Substitutions in a nanobody against a DUF465 protein

The target is a DUF465 domain-containing protein from a Gammaproteobacteria bacterium.

Target sequence: MFEKDQDTVDLLLSESDTFRRLYDKHIVLKSRVKDANGGVISMDPLALEKLKKEKLSLKDQMVVMIKNYHLSHA

Starting nanobody, numbered sequentially: QVQLVESGGGLVQAGGSLRLSCAASGFTFSEVGTHWYRQAPGKEREWVAAIEPLSNKTHYADSVKGRFTISRDNAKNTVYLQMNSLKPEDTAVYYCNVDLLTAGGEFVDYWGQGTQVTVSA

Co-folded model of the target and the binder:
Amino acid sequence: MFEKDQDTVDLLLSESDTFRRLYDKHIVLKSRVKDANGGVISMDPLALEKLKKEKLSLKDQMVVMIKNYHLSHA
Amino acid sequence: QVQLVESGGGLVQAGGSLRLSCAASGFTFSEVGTHWYRQAPGKEREWVAAIEPLSNKTHYADSVKGRFTISRDNAKNTVYLQMNSLKPEDTAVYYCNVDLLTAGGEFVDYWGQGTQVTVSA
Repeated sequence: MFEKDQDTVDLLLSESDTFRRLYDKHIVLKSRVKDANGGVISMDPLALEKLKKEKLSLKDQMVVMIKNYHLSHA
Repeated sequence: QVQLVESGGGLVQAGGSLRLSCAASGFTFSEVGTHWYRQAPGKEREWVAAIEPLSNKTHYADSVKGRFTISRDNAKNTVYLQMNSLKPEDTAVYYCNVDLLTAGGEFVDYWGQGTQVTVSA
């Protein structure tokens, strides 16, 4: 699942304030989007689409940071 | 109104223990990631520990691993930092911090006022 990347994720969580903040925000957005999609909460469709786009953006930023870490620490 | 209030700081001898509390109003801690930071005089603020949103997963700076424990009590809407085996180098003002998702879809950063921890040799 994250065996190779999980070690890097754990290290970035201990070393990078930027990565920690992206990681936490992504968890919150993932949960909010899940609840809206599942009908647990009511949300304007345009607002929901904005949260989905932000969630993807945060994930993409974290993926870049993980990739850059691997390239720098071969 | 969103507020974070730290407490539990004080003067303690090296090797001692303290438990810091961060009480929240205006939001629920289970829904946010919570961080402890510290700032010693003349130094930049440094991250100490985090507890993830929606889970009990925790993360620590290398300088405190094995000595400090962050936890959350959802019933009391409070986050704690248990600090054991304290060293003079742990002397700092300790802050709790959250990034709260607003109804408008923006994250807003909130900090407590801080609590002083002083560890004497």

All structures and outcomes here are computed predictions, with no experimental check.

1. Q: The binder's Phe107, in CDR3, rests against the target's Lys25, Val28 and Leu29. What does F107L do? A: It is predicted to be strongly deleterious, leaving no reliable pose. Leucine is also hydrophobic, but probably cannot cover this patch as the flat ring does.

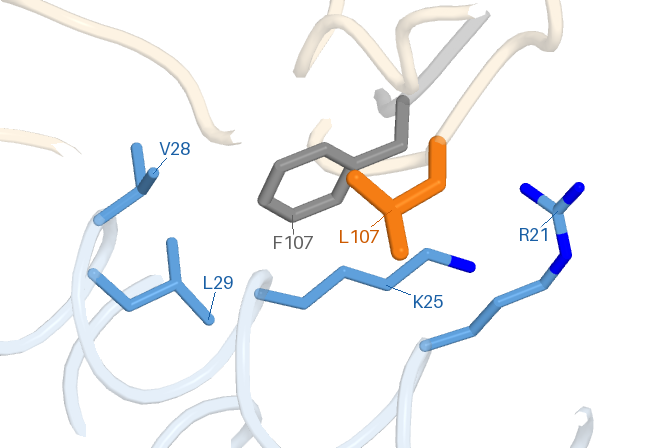
F107L overlaid on the earlier pose near Lys25, Val28 and Leu29, with the old side chain gray, the new orange and target residues blue. These views use one predicted model apiece and draw its polar contacts as dashes; the description keeps to bonds found in a majority of the models.

2. Q: The binder's His35 (CDR1) lies against target Arg20 and hydrogen-bonds to Asp24, while its His59 (CDR2) touches target Leu13. With Phe107 also replaced, how does H35K+H59Y+F107D fare? A: It comes out far behind in the prediction, without a dependable binding mode. Three contact sites change together, so blame cannot be assigned.

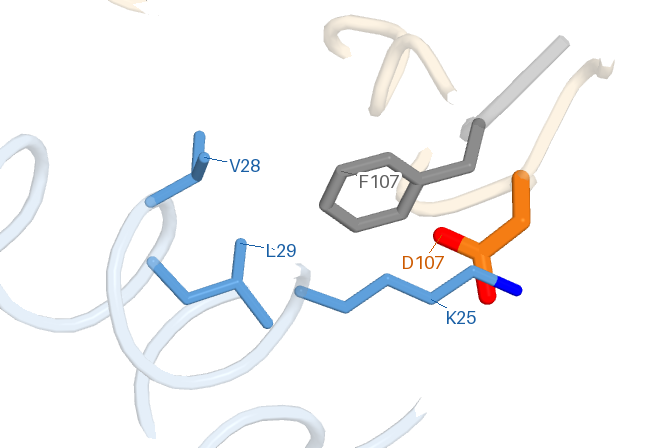
F107D overlaid on the earlier pose, beside target Lys25, Val28 and Leu29.

3. Q: What about H35I alone, at the histidine meeting target Arg20 and Asp24? A: It is predicted to be very harmful, and the placement becomes uncertain. Isoleucine cannot hydrogen-bond to Asp24, a likely cause.

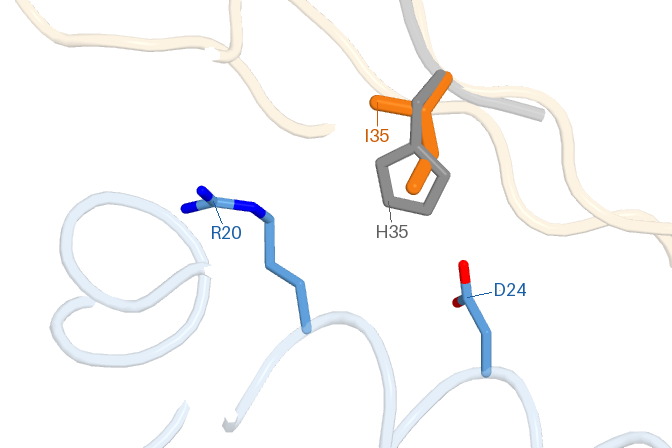
H35I overlaid on the earlier pose, with target Arg20 and Asp24.

4. Q: Glu31, in CDR1, only grazes the target's Val28. What follows from E31I? A: The modelled interaction gets much weaker, and no trustworthy pose emerges. So marginal a contact does not explain this.

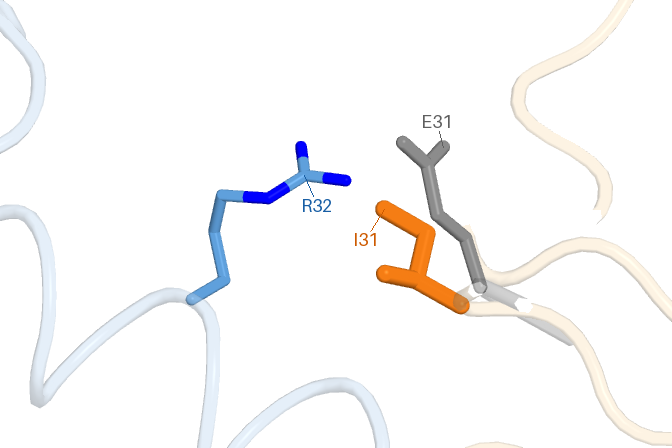
E31I overlaid on the earlier pose, with target Arg32.

5. Q: Leu101, in CDR3, sits on the target's Val28 and Leu29. How does L101V compare? A: It is inferior by the score. Valine keeps Val28 and meets Arg32 but loses Leu29, perhaps being too short to span the hydrophobic pair.

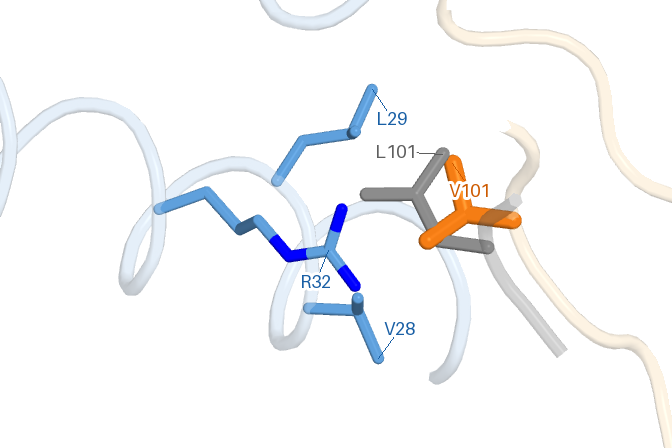
L101V with target Val28, Leu29 and Arg32.

6. Q: What does H35F do where histidine contacts target Arg20 and Asp24? A: The variant falls far behind in the prediction, with no settled pose. A ring alone seems insufficient: like isoleucine, phenylalanine offers Asp24 no hydrogen bond.

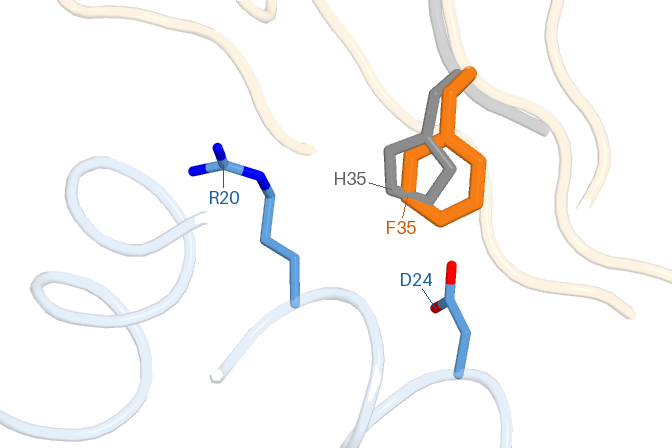
H35F overlaid on the earlier pose, near target Arg20 and Asp24.

7. Q: Glu52, in CDR2, hydrogen-bonds to the target's Tyr23 and leans on both it and Ile27. What is the effect of E52Q? A: It is predicted to be beneficial and becomes the running best. Glutamine keeps the packing, although the hydrogen bond goes, as does the salt bridge from binder Asp99 to target Lys25. Removing a negative charge beside hydrophobic Ile27 and near the target's Asp24 may outweigh those losses.

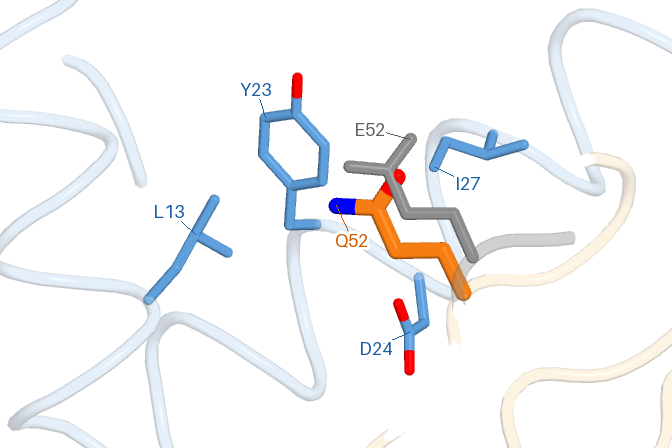
E52Q with target Tyr23, Asp24 and Ile27.

8. Q: In CDR3, Asp99 pairs with target Arg21 and touches Lys25, Leu101 meets Val28, Leu29 and now Arg32, and Phe107 covers Lys25, Val28 and Leu29. Where does D99W+L101W+F107E land? A: Far behind the running best in the prediction. The tryptophans find packing and Glu107 pairs with target Lys25, but all three positions lack contact with Leu29, and the position 99 salt bridge is gone. Binder His35 loses its hydrogen bond to Asp24, as do Tyr37 and Asn97 to Arg21. The added bulk may disturb this polar network, though no substitution is isolated.

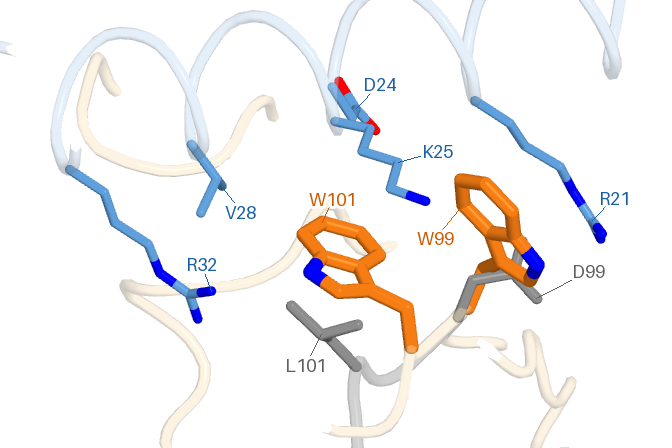
L101W and D99W near target Arg21, Lys25 and Val28, with the old binder overlaid on the new pose.

9. Q: Phe29 and Val32, in CDR1, make no lasting target contact, and Gly105, in CDR3, just brushes target Leu51. What does F29V+V32A+G105L bring? A: The modelled interaction gets stronger, and all three substitutions enter the running best. Leu105 packs against Leu51, while Val29 and Ala32 remain without steady contacts. Binder Asp99 trades its packing on target Lys25 for the earlier salt bridge. The new leucine contact is a plausible reason, but the CDR1 substitutions could contribute by reshaping their loop.

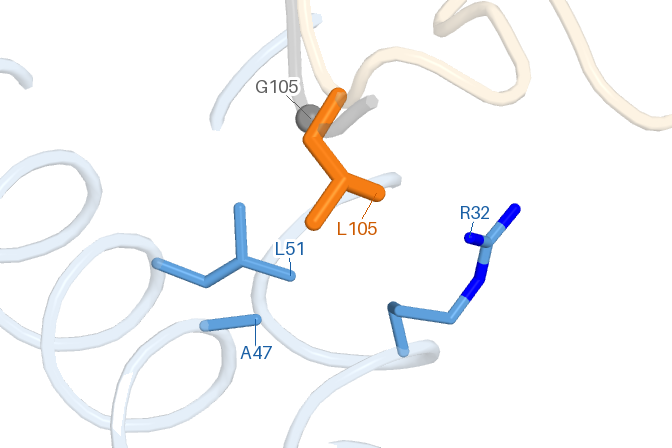
G105L with target Ala47 and Leu51.

10. Q: Pro53, in CDR2, nestles against the target's Asp24, Ile27 and Val28. How does P53Y perform? A: It is predicted to be strongly deleterious. Tyrosine keeps Ile27 and Val28 and hydrogen-bonds to Ser31, but leaves Asp24, and binder Gln52 loses target Tyr23. Proline's compact, rigid ring probably lets the loop sit close to the helix.

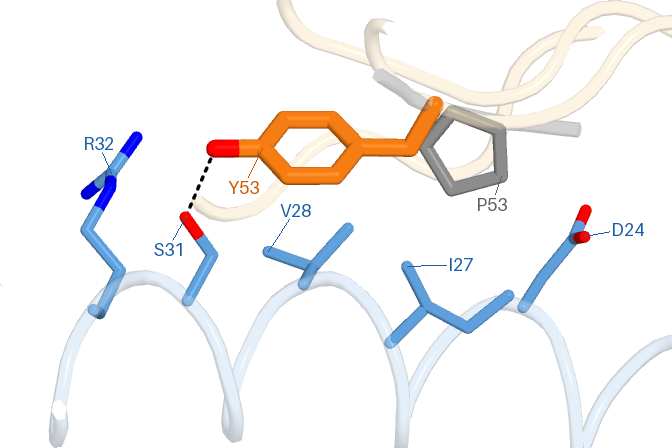
P53Y with target Asp24, Ile27, Val28 and Ser31.

11. Q: Binder Glu31, Pro53 and Phe107 all reach the target's Val28, the first only faintly. What happens with E31N+P53Y+F107M? A: The variant is far inferior by the score and cannot be placed reliably. P53Y was already very costly alone, so little can be learned about the other two.

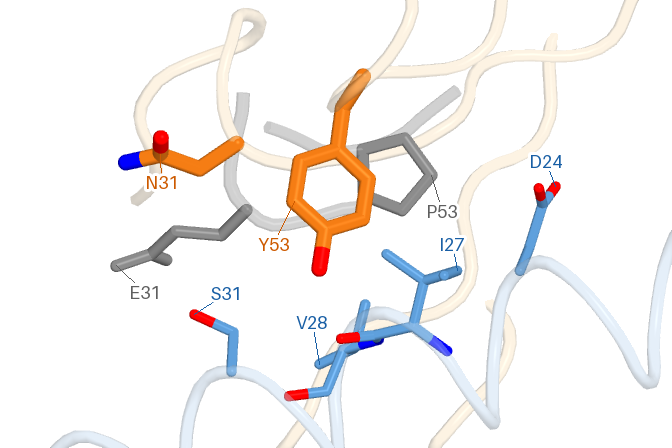
P53Y and E31N with target Asp24, Ile27, Val28 and Ser31.

12. Q: Gln52 touches target Tyr23 and Ile27, Pro53 touches Asp24, Ile27 and Val28, and Asp109, in CDR3, forms a salt bridge with Arg21. What of Q52R+P53L+D109S? A: The modelled interaction gets much weaker. Arg52 loses Ile27, Leu53 loses Asp24, and Ser109 scarcely reaches Arg21. Binder Asp99 also reverts from salt bridging to packing on target Lys25. Any of these losses could contribute.

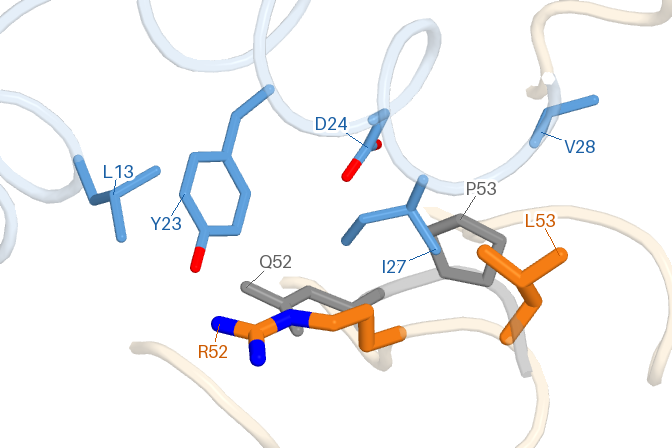
Q52R and P53L with target Tyr23, Asp24, Ile27 and Val28.

13. Q: Gly33, in CDR1, lightly skims the target's Asp24. What does G33P change? A: It is predicted to be very harmful. Proline packs against Asp24, but binder His35 loses target Arg20, and framework Tyr37 loses its packing on Asp17 and hydrogen bond to Arg21. The ring may wedge the surfaces apart or distort the backbone.

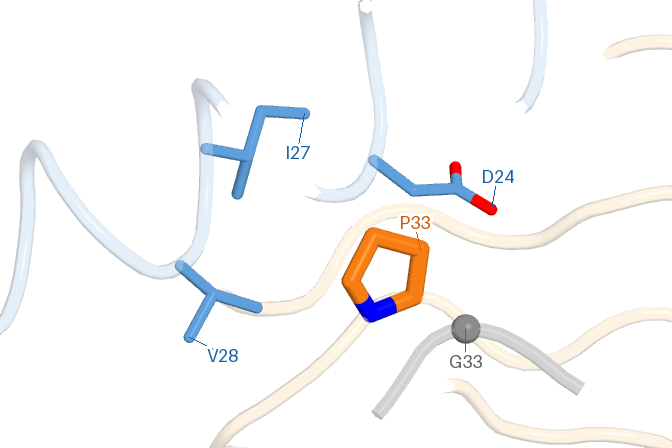
G33P with target Asp24, Ile27 and Val28.

14. Q: Asn56, in CDR2, has no persistent target contact. How does N56D turn out? A: It is predicted to be neutral and is not kept. Aspartate finds no partner either, so its charge presumably matters little.

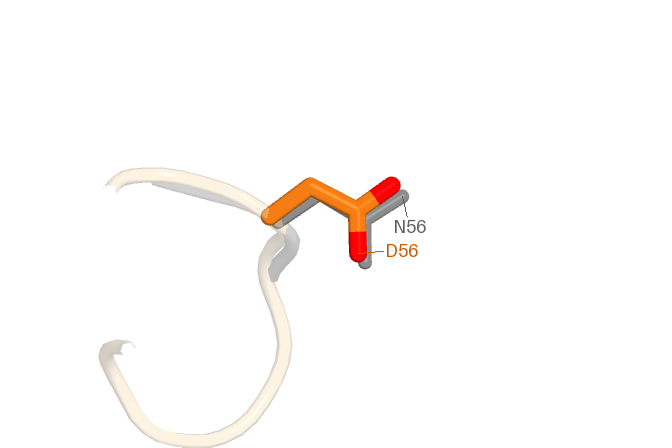
N56D, with no target residue close enough to draw.

15. Q: Binder Asp109 pairs with the target's Arg21. What comes of D109E? A: The variant comes out about level in the prediction, and Asp109 stays. Glutamate preserves the salt bridge, and binder Asp99 adds packing on target Lys25. Either length of acid appears to serve.

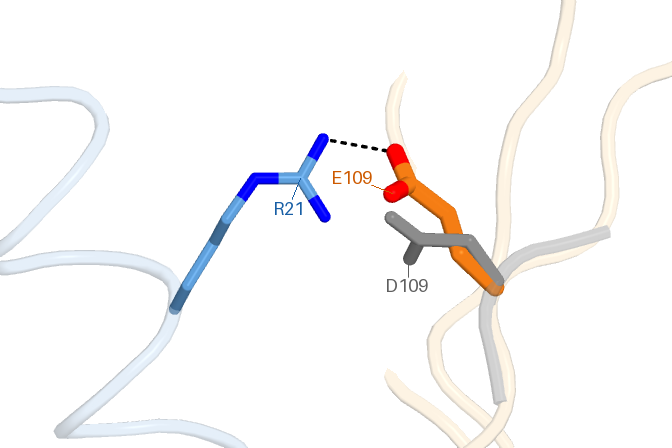
D109E with target Arg21.

16. Q: How does P53E fare at the proline touching target Asp24, Ile27 and Val28? A: It drops far behind in the prediction, with no convincing pose. As with tyrosine, proline's compact shape is lost, and here an acid would also face Asp24 and a hydrophobic surface.

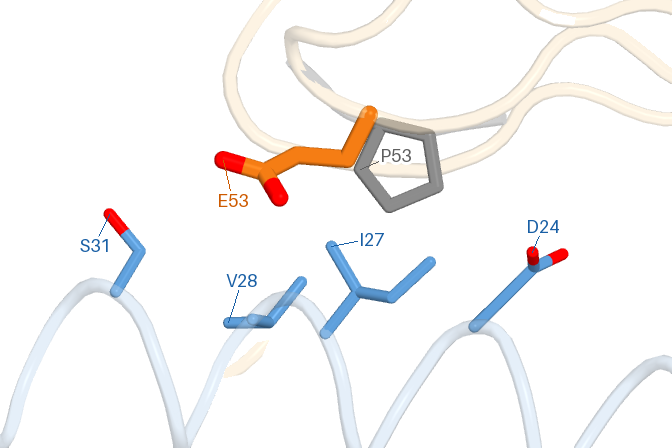
P53E with target Asp24, Ile27, Val28 and Ser31.

17. Q: What does F107E do alone, replacing the ring on target Lys25, Val28 and Leu29? A: It is predicted to be strongly deleterious. Glu107 forms a salt bridge with Lys25 but leaves Val28 and Leu29. The backbone at binder Leu101 and Thr102 gains hydrogen bonds to target Arg32, and Leu105 reaches target Glu54. However, the binder loses its Asp99 salt bridge to Lys25 and its His35 hydrogen bond to Asp24. New polar contacts apparently cannot replace the ring's coverage.

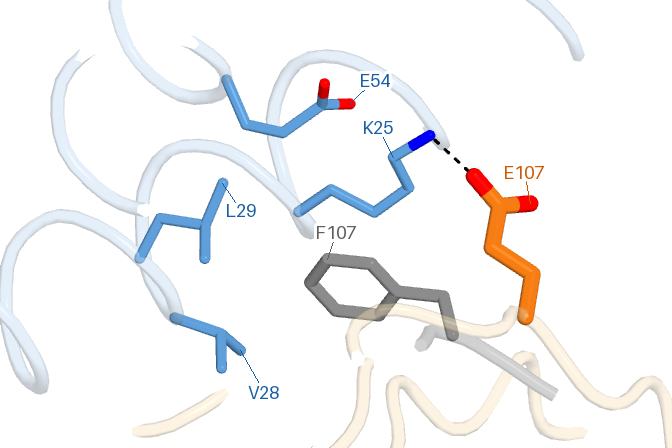
F107E with target Lys25, Val28, Leu29 and Glu54.

18. Q: Binder Glu31 has only a glancing contact with target Val28. What results from E31F? A: It is predicted to be harmless but no help, so the running best stands. Phenylalanine likewise only grazes Val28. The contacts do not reveal why it is tolerated when isoleucine, in the starting design, was not.

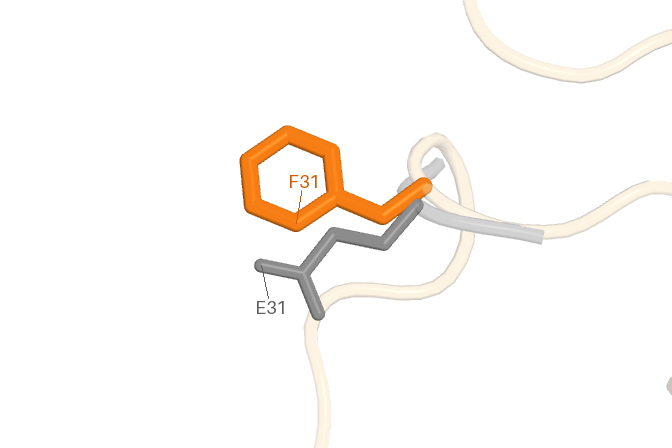
E31F, with no target residue near enough to show.

The best design overall is variant 9, carrying F29V+V32A+E52Q+G105L. It is far superior to the start by the score, and its interface is predicted with confidence.

Final sequence: QVQLVESGGGLVQAGGSLRLSCAASGFTVSEAGTHWYRQAPGKEREWVAAIQPLSNKTHYADSVKGRFTISRDNAKNTVYLQMNSLKPEDTAVYYCNVDLLTAGLEFVDYWGQGTQVTVSA

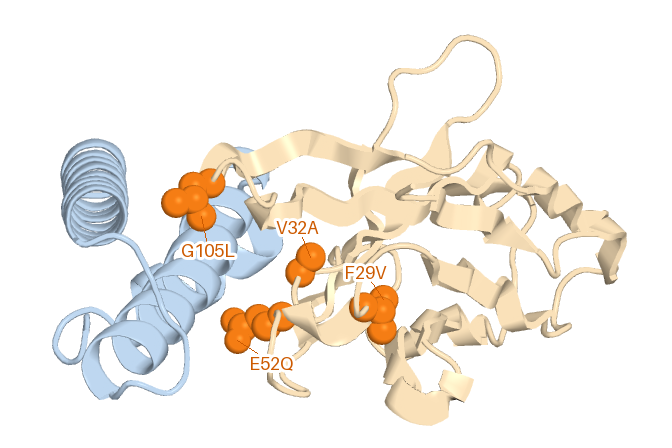
The final complex, target pale blue and binder pale orange, with side chains that differ from the start as orange spheres.

The predictions favor a binder that matches both the charged and hydrophobic stretches of the target's helical surface. Target Arg21 takes salt bridges from binder Asp99, which also pairs with Lys25, and from an acid at 109, plus hydrogen bonds from Tyr37 and Asn97. Histidine suits position 35, facing target Arg20 and Asp24. Binder Trp47 and His59 add packing, on Ser14 and Arg20 and on Leu13 respectively.

For the target's Tyr23, Ile27, Val28 and Leu29, the predictions favor neutral Gln52, compact Pro53, Leu101 and aromatic Phe107, with Leu54 also touching Ile27. Leu105 on target Leu51 may add to this. They disfavor nonpolar residues at binder position 35, proline at 33, isoleucine at 31, larger side chains at 53, valine at 101, and giving up the ring at 107, even for a salt bridge.